The target is the peptidase A2 domain of a protein from Chloroflexota, and the binder is a nanobody (VHH).

Target sequence: MSVTFAYDATYPGPALPVLEFIIAATDAEQAQTVVGLVDSGADGTLIPAAILHAIGARKIDEAWARTVSGERYPVSIFVVTLTIGDYTLPDVELLANDRTDEIIVGRDVLNQLIVTLNGPAALLEVSA

Starting nanobody: EVQLVESGGGLVQAGGSLRLSCVASGINIKNDILAWYRQPPGNERDWVATILDERTSYADSVKGRFTVSRDNAKNTLYLQMNSLEPEDTATYYCWDAKASIWGQGTLVTVSS

Backbone model:
Amino acid sequence: MSVTFAYDATYPGPALPVLEFIIAATDAEQAQTVVGLVDSGADGTLIPAAILHAIGARKIDEAWARTVSGERYPVSIFVVTLTIGDYTLPDVELLANDRTDEIIVGRDVLNQLIVTLNGPAALLEVSA
Amino acid sequence: EVQLVESGGGLVQAGGSLRLSCVASGINIKNDILAWYRQPPGNERDWVATILDERTSYADSVKGRFTVSRDNAKNTLYLQMNSLEPEDTATYYCWDAKASIWGQGTLVTVSS
């Protein structure tokens, strides 16, 4: 069984492969549907701190992240449940983004899925 | 058409207070995650505060000084800023996570 997402064509550059998912803490009432950029170049998934705090996600650690220029900055690590179509990924540990509203889906999540980028159709497909 | 419009910025002396407003139109903000961000001159945008229903959260740099709230009847988000410091100087933006939209910002300048 698979689920399909259209690329984001509203981006001013080439259309972006994006993925819609539900992010939740342990309480389903505090869930949010969000859309994230699929970025196989990113080690980890990055979620705005505003979202993580609002859903009551539990902070479990702190780490250092790097900008593309190599500059280090501190980030908090939170644990959440992600739901993509019918696929549920429990206990995902992800990085809080205090800087921007960017939602980046990195290899920590992508490596748990079969993801197909169909550029000519501008579609992203997720299967188990 | 969905819009967020901030207001209430201005020039204030250190130790002073301001109340920012963010009026939403074209959406109902009642069930949305709403946040305030700020961008200091020449710097990146930073998260300030978040509200969902009655739950509020704050960046460490503003805890105890800033209070986020909303009035669902007026479809408006507020930021009460007390004990302002020069490092609070920034353009303040409101953000609705579900609609993925920003306001245009309101400038706050804290002098001396």

Residues are numbered sequentially along each chain, without an antibody numbering scheme. The site centres on a target helix carrying A50, I51, H53, A54 and I55, with P48 and G56 at its ends. It is flanked by the stretch from Q30 to V34, mostly strand, and by a charged loop containing D98, R99 and D101.

In the starting design, the nanobody meets the helix with I33 of CDR1, T50, L52, R55 and S57 of CDR2, W95 and A97 of CDR3, and framework residues Y37 and W47. Its framework also reaches the loop, where E44 forms a salt bridge with target R99 and W102 hydrogen-bonds to target D101. All structures and binding effects here are computed, with nothing measured.

## Candidate 1: S57T

The CDR2 replacement S57T ranks worse than the starting design. Serine lies against target H53, and the threonine variant cannot be placed confidently on the target. An extra methyl group next to the backbone may be awkward at this spot. The starting design remains the current lead.

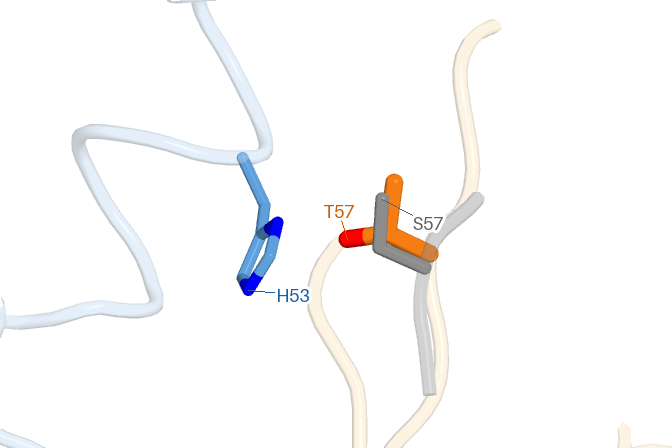
S57T beside target H53, with the old side chain in gray, the new one in orange and the target in blue. The close-ups each come from a single predicted structure, whose polar contacts are dashed; the text counts only contacts that most of the models share.

## Candidate 2: I33L

In CDR1, I33L scores far below the current lead. Isoleucine touches target Q32, I51 and A54, spanning strand and helix. Leucine has the same volume and hydrophobic character but branches one carbon farther out. It yields no reliable complex, which suggests that shape matters here, and the isoleucine stays.

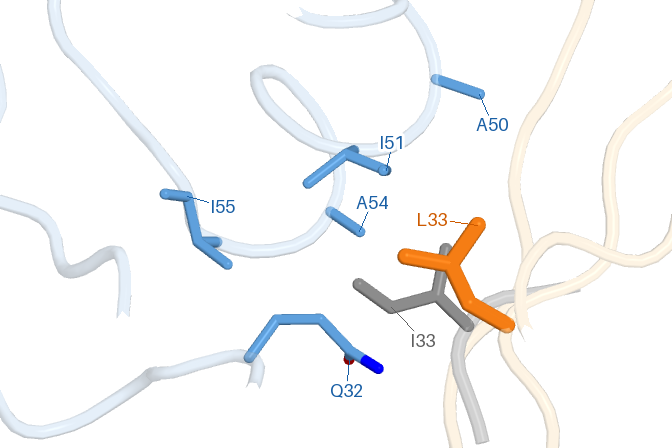
I33L with target Q32, A50, I51, A54 and I55.

## Candidate 3: W95Y

W95Y, in CDR3, brings a large predicted loss and is dropped. The tryptophan spreads across target P48, A50, I51 and D101, linking the start of the helix to the loop. How the tyrosine variant sits is uncertain, but a single ring with a polar tip probably cannot cover the same surface.

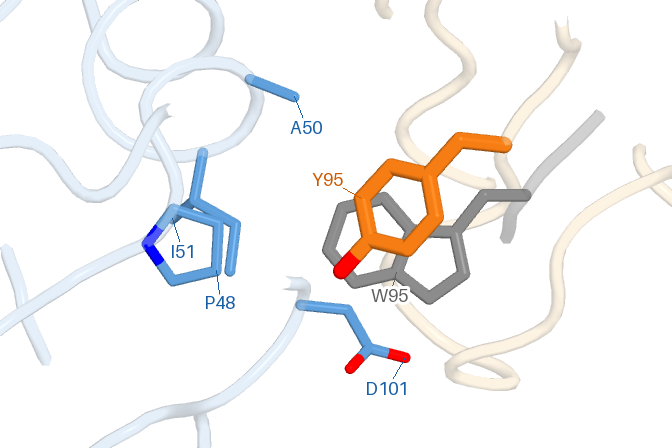
W95Y with target P48, A50, I51 and D101.

## Candidate 4: I33V

With I33V in CDR1, predicted affinity increases. Valine keeps the contacts with target Q32, I51 and A54, and the residue now makes a backbone hydrogen bond to Q32. Nearby, binder L52 gains a contact with target I55. Losing a carbon while keeping the beta branch may let the nanobody settle closer. This design becomes the current lead.

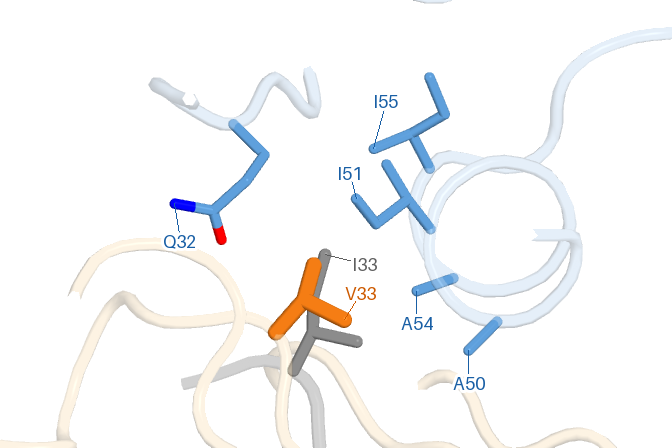
I33V with target Q32, A50, I51, A54 and I55.

## Candidate 5: T50N

T50N, in CDR2, ranks far worse than the current lead. Threonine hydrogen-bonds to the backbone of target A50 and rests against A50, H53 and A54. Asparagine keeps only the packing with A50, and binder V33 loses touch with target I51. The longer amide seems unable to supply both the well-placed hydroxyl and the methyl of threonine, which is retained.

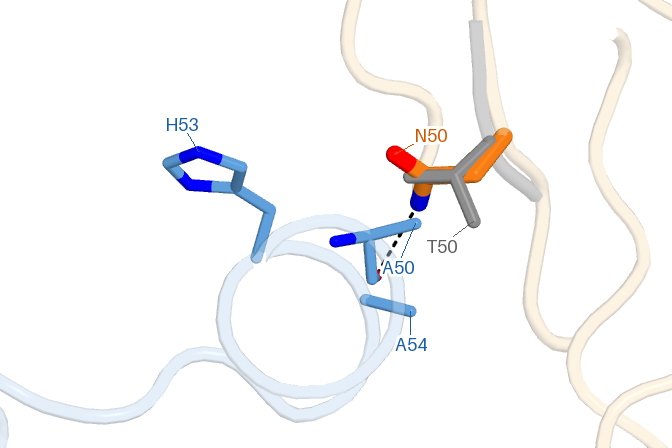
T50N with target A50, H53 and A54.

## Candidate 6: L52G/W95R

Predicted affinity decreases sharply with L52G/W95R, which alters CDR2 and CDR3. Glycine removes the side chain that meets target Q30, A54 and I55, while arginine puts a flexible, charged group where the indole covers target P48, I51 and D101. No dependable arrangement emerges. Either replacement could be responsible, and neither is kept.

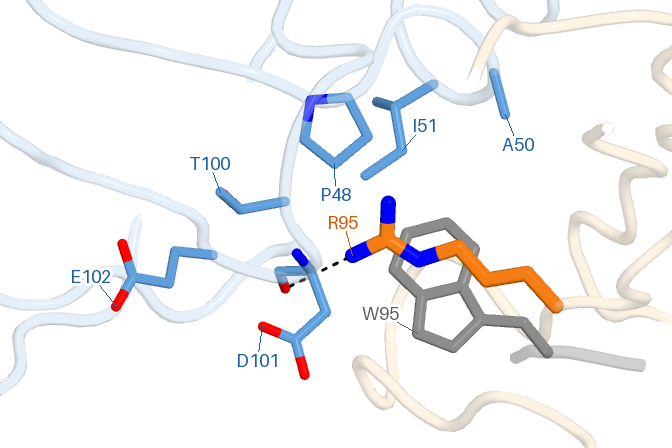
The W95R replacement with target P48, A50, I51 and the loop around D101.

## Candidate 7: R55K

R55K in CDR2 scores below the current lead. Arginine hydrogen-bonds to target Q30 and the backbone of A54, and lies against A54 and G56 at the end of the helix. Lysine trades all this for a hydrogen bond to the backbone of target H53. Since the charge is unchanged, the reach and breadth of the guanidinium group are the likely advantage, and arginine stays.

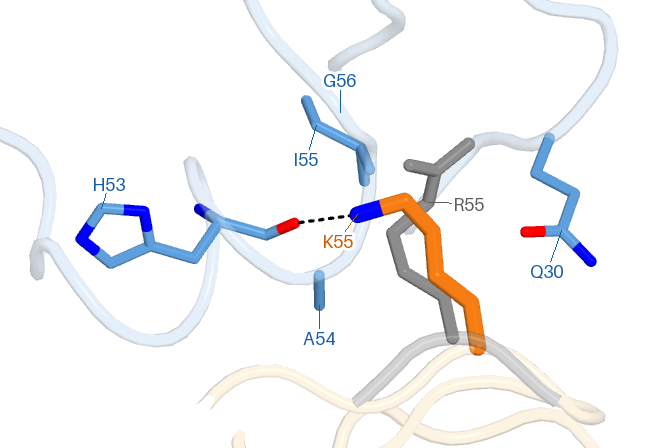
R55K with target Q30, H53, A54, I55 and G56.

## Candidate 8: L52N/R55K

The CDR2 pair L52N/R55K gives a large predicted loss and is discarded. The original residues together cover target Q30 and A54 through G56, whereas the variant has no well-defined position. It fares worse than R55K alone, suggesting an added cost from putting a polar amide against target A54 and I55.

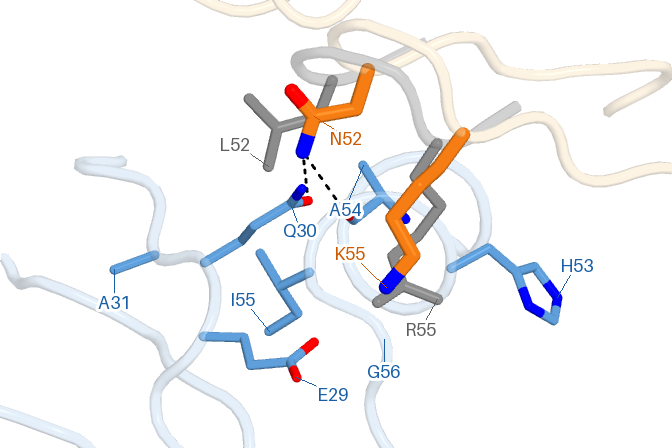
L52N/R55K with target E29 through A31 and H53 through G56.

## Candidate 9: A35S/L52V

A35S/L52V, in CDR1 and CDR2, ranks far worse, leaving the current lead in place. Binder A35 only grazes target A50, while L52 reaches target Q30, A54 and I55. The new contacts cannot be established. Valine may be too short, or the serine hydroxyl may be poorly accommodated, and this pair does not separate the two.

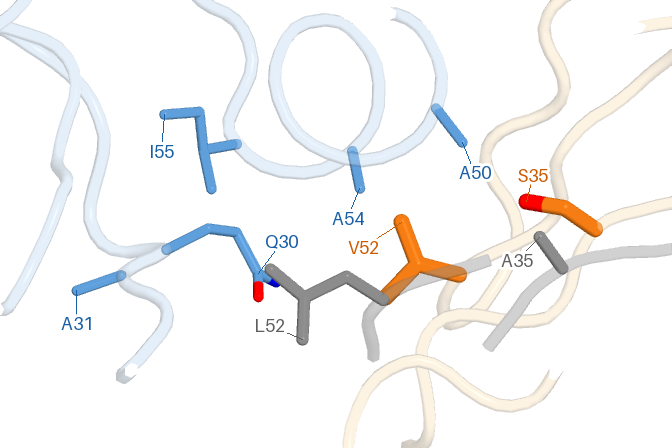
A35S/L52V with target Q30, A31, A50, A54 and I55.

## Candidate 10: D53W/A97P

Combining replacements in CDR2 and CDR3, D53W/A97P scores far below the current lead and is set aside. The aspartate just brushes target Q30, and the alanine fits against target Q32 and I51. Without a trustworthy model of the new complex, the bulk of tryptophan and the backbone constraint of proline are both plausible causes.

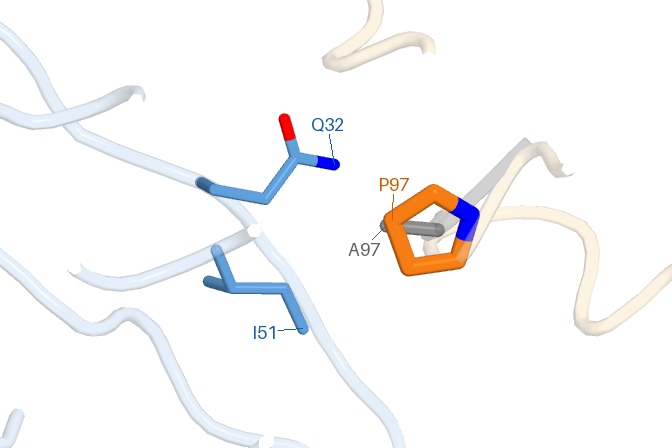
The A97P replacement with target Q32 and I51.

## Candidate 11: D53N/S100H

D53N/S100H, in CDR2 and CDR3, produces a predicted gain. Asparagine turns a marginal contact with target Q30 into a hydrogen bond, although binder R55 gives up its own bond to that residue. Where serine has no steady partner, histidine rests against target D101 and hydrogen-bonds to both its side chain and its backbone.

Both replacements add polar contacts on the flanks of the helix, so neither can take the credit alone. They join I33V in the current lead.

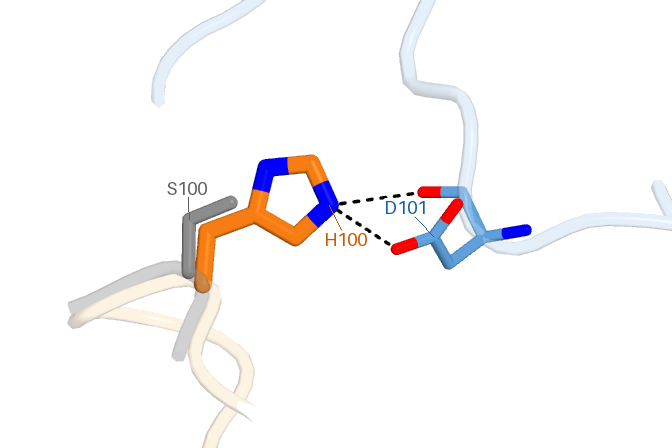
The S100H replacement with target D101.

## Candidate 12: L52W

With L52W in CDR2, predicted affinity decreases steeply from that of the current lead. Leucine fits against target Q30, A54 and I55, but the tryptophan variant finds no convincing fit. The indole is probably too large for this corner despite being hydrophobic, and leucine is retained.

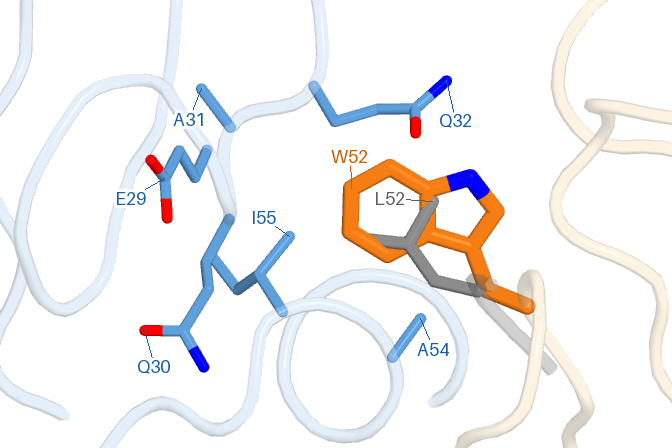
L52W with target E29 through Q32, A54 and I55.

## Candidate 13: W95L

The CDR3 replacement W95L ranks worse and is not carried forward. Leucine still touches target D101 but loses the tryptophan's contacts with P48, A50 and I51.

The changes spread across the interface. Binder V33 loses its hydrogen bond to target Q32 while gaining contact with target A50, and binder T50 leaves target H53. The salt bridge from binder E44 to target R99 gives way to simple packing, and binder D46 comes near the like charge of target D98. The broad indole may therefore help set the orientation of the whole nanobody.

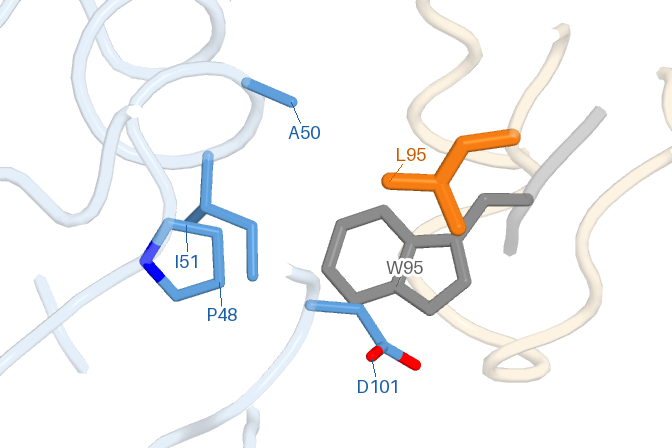
W95L with target P48, A50, I51 and D101.

## Candidate 14: K30S

K30S, in CDR1, scores about level with the current lead. Neither lysine nor serine makes a lasting contact with the target, which fits the neutral result. Binder R55 loses a contact with target I55 at no evident cost. The replacement is not adopted.

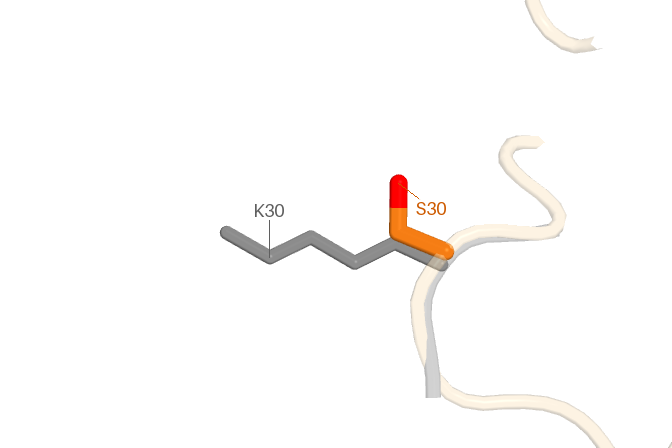
K30S, with no target residue close enough to be drawn.

## Candidate 15: R55P

A large predicted loss follows R55P in CDR2. In the current lead, arginine runs along target A54, I55 and G56, but the placement of the proline variant is unresolved. Proline lacks that reach and may also distort the CDR2 turn, which could explain why it fares worse than lysine. Arginine stays.

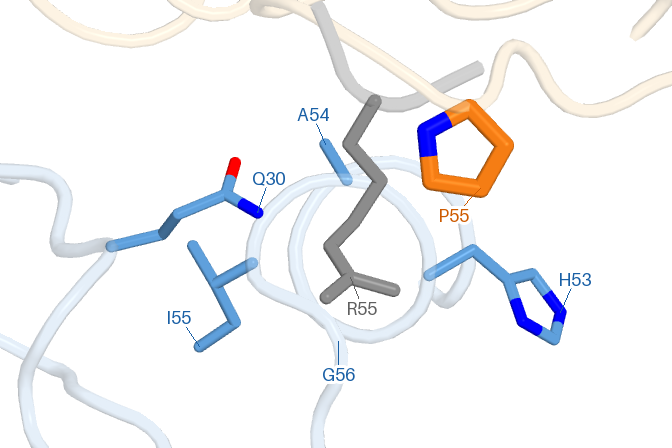
R55P with target Q30, H53, A54, I55 and G56.

## Candidate 16: A35L

A35L, in CDR1, ranks far worse and is dropped. Alanine makes only glancing contact with target A50, and the leucine variant gives no reliable view of the interface. A light contact need not mean spare room: a larger side chain could crowd either the helix or neighbouring nanobody residues.

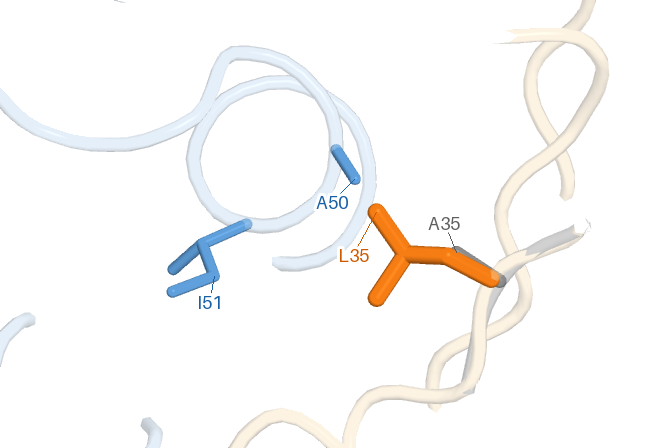
A35L laid onto the earlier design's pose, with target A50 and I51.

## Candidate 17: D32N/V33F

The adjacent CDR1 replacements D32N/V33F score far below the current lead, and neither is kept. Binder D32 hardly meets target Q32, whereas V33 hydrogen-bonds to it and also contacts target I51 and A54. The variant's contacts are uncertain. An oversized phenyl ring would fit the earlier results at binder position 33, but D32N may contribute too.

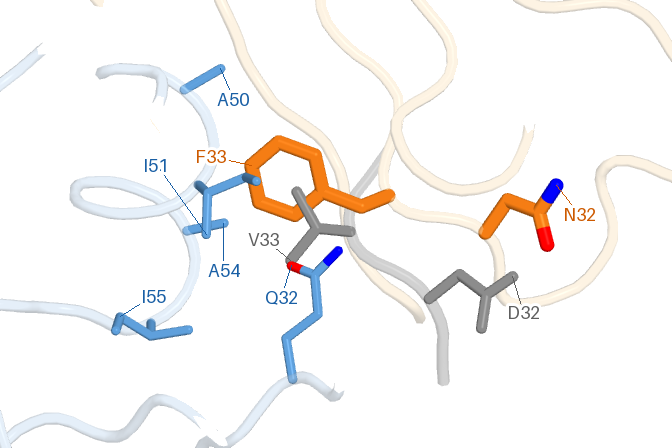
D32N/V33F with target Q32, A50, I51, A54 and I55.

## Candidate 18: D32N/H100D

For D32N/H100D, in CDR1 and CDR3, predicted affinity decreases greatly. The first replacement alters a faint contact with target Q32, and the second removes the histidine that hydrogen-bonds to target D101. No clear binding arrangement results. Repulsion between the new aspartate and D101 is a reasonable explanation, though D32N is never tested alone. The current lead is unchanged.

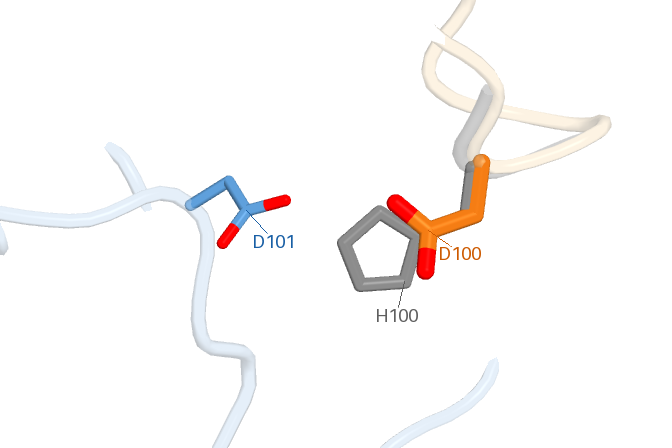
The H100D replacement laid onto the earlier design's pose, with target D101.

## The final design

The best design overall is candidate 11, which carries I33V/D53N/S100H. It ranks far better than the starting nanobody, and its interface is predicted with moderate confidence.

Final nanobody: EVQLVESGGGLVQAGGSLRLSCVASGINIKNDVLAWYRQPPGNERDWVATILNERTSYADSVKGRFTVSRDNAKNTLYLQMNSLEPEDTATYYCWDAKAHIWGQGTLVTVSS

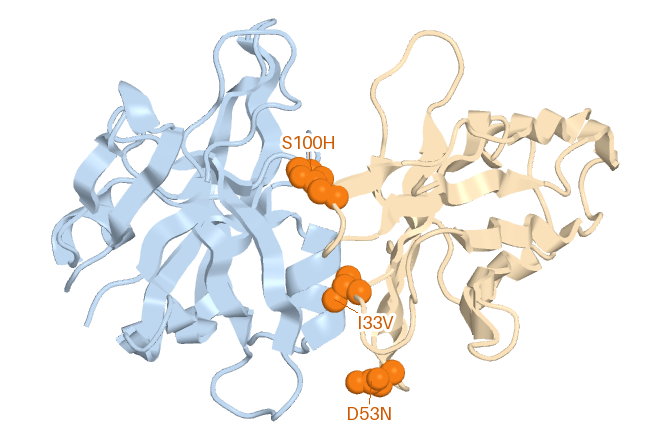
The final complex, with the target in pale blue, the binder in pale orange and side chains that differ from the start as orange spheres.

## What this target wants

The predictions favor closely fitted side chains over the target's largely hydrophobic helix. On the binder, that means a small, beta-branched valine at 33, a leucine at 52 and a broad tryptophan at 95. Threonine at 50 combines packing with a hydrogen bond to the helix backbone, and arginine at 55 covers the end of the helix. Small residues appear to suit binder positions 35 and 57.

On the flanks, the predictions favor hydrogen-bonding partners: binder N53 for target Q30 and binder H100 for target D101, supported as a pair. Framework residues Y37, E44, W47 and W102 also contact the target, but no alternatives to them are tested.

The changes to avoid are added bulk at binder positions 33, 35 and 52, a smaller side chain at 95, proline at 55 and, probably, a polar residue at 52 or a negative charge facing target D101. Even conservative replacements such as I33L, R55K and S57T bring predicted losses, so a residue's shape appears to matter as much as its chemical class.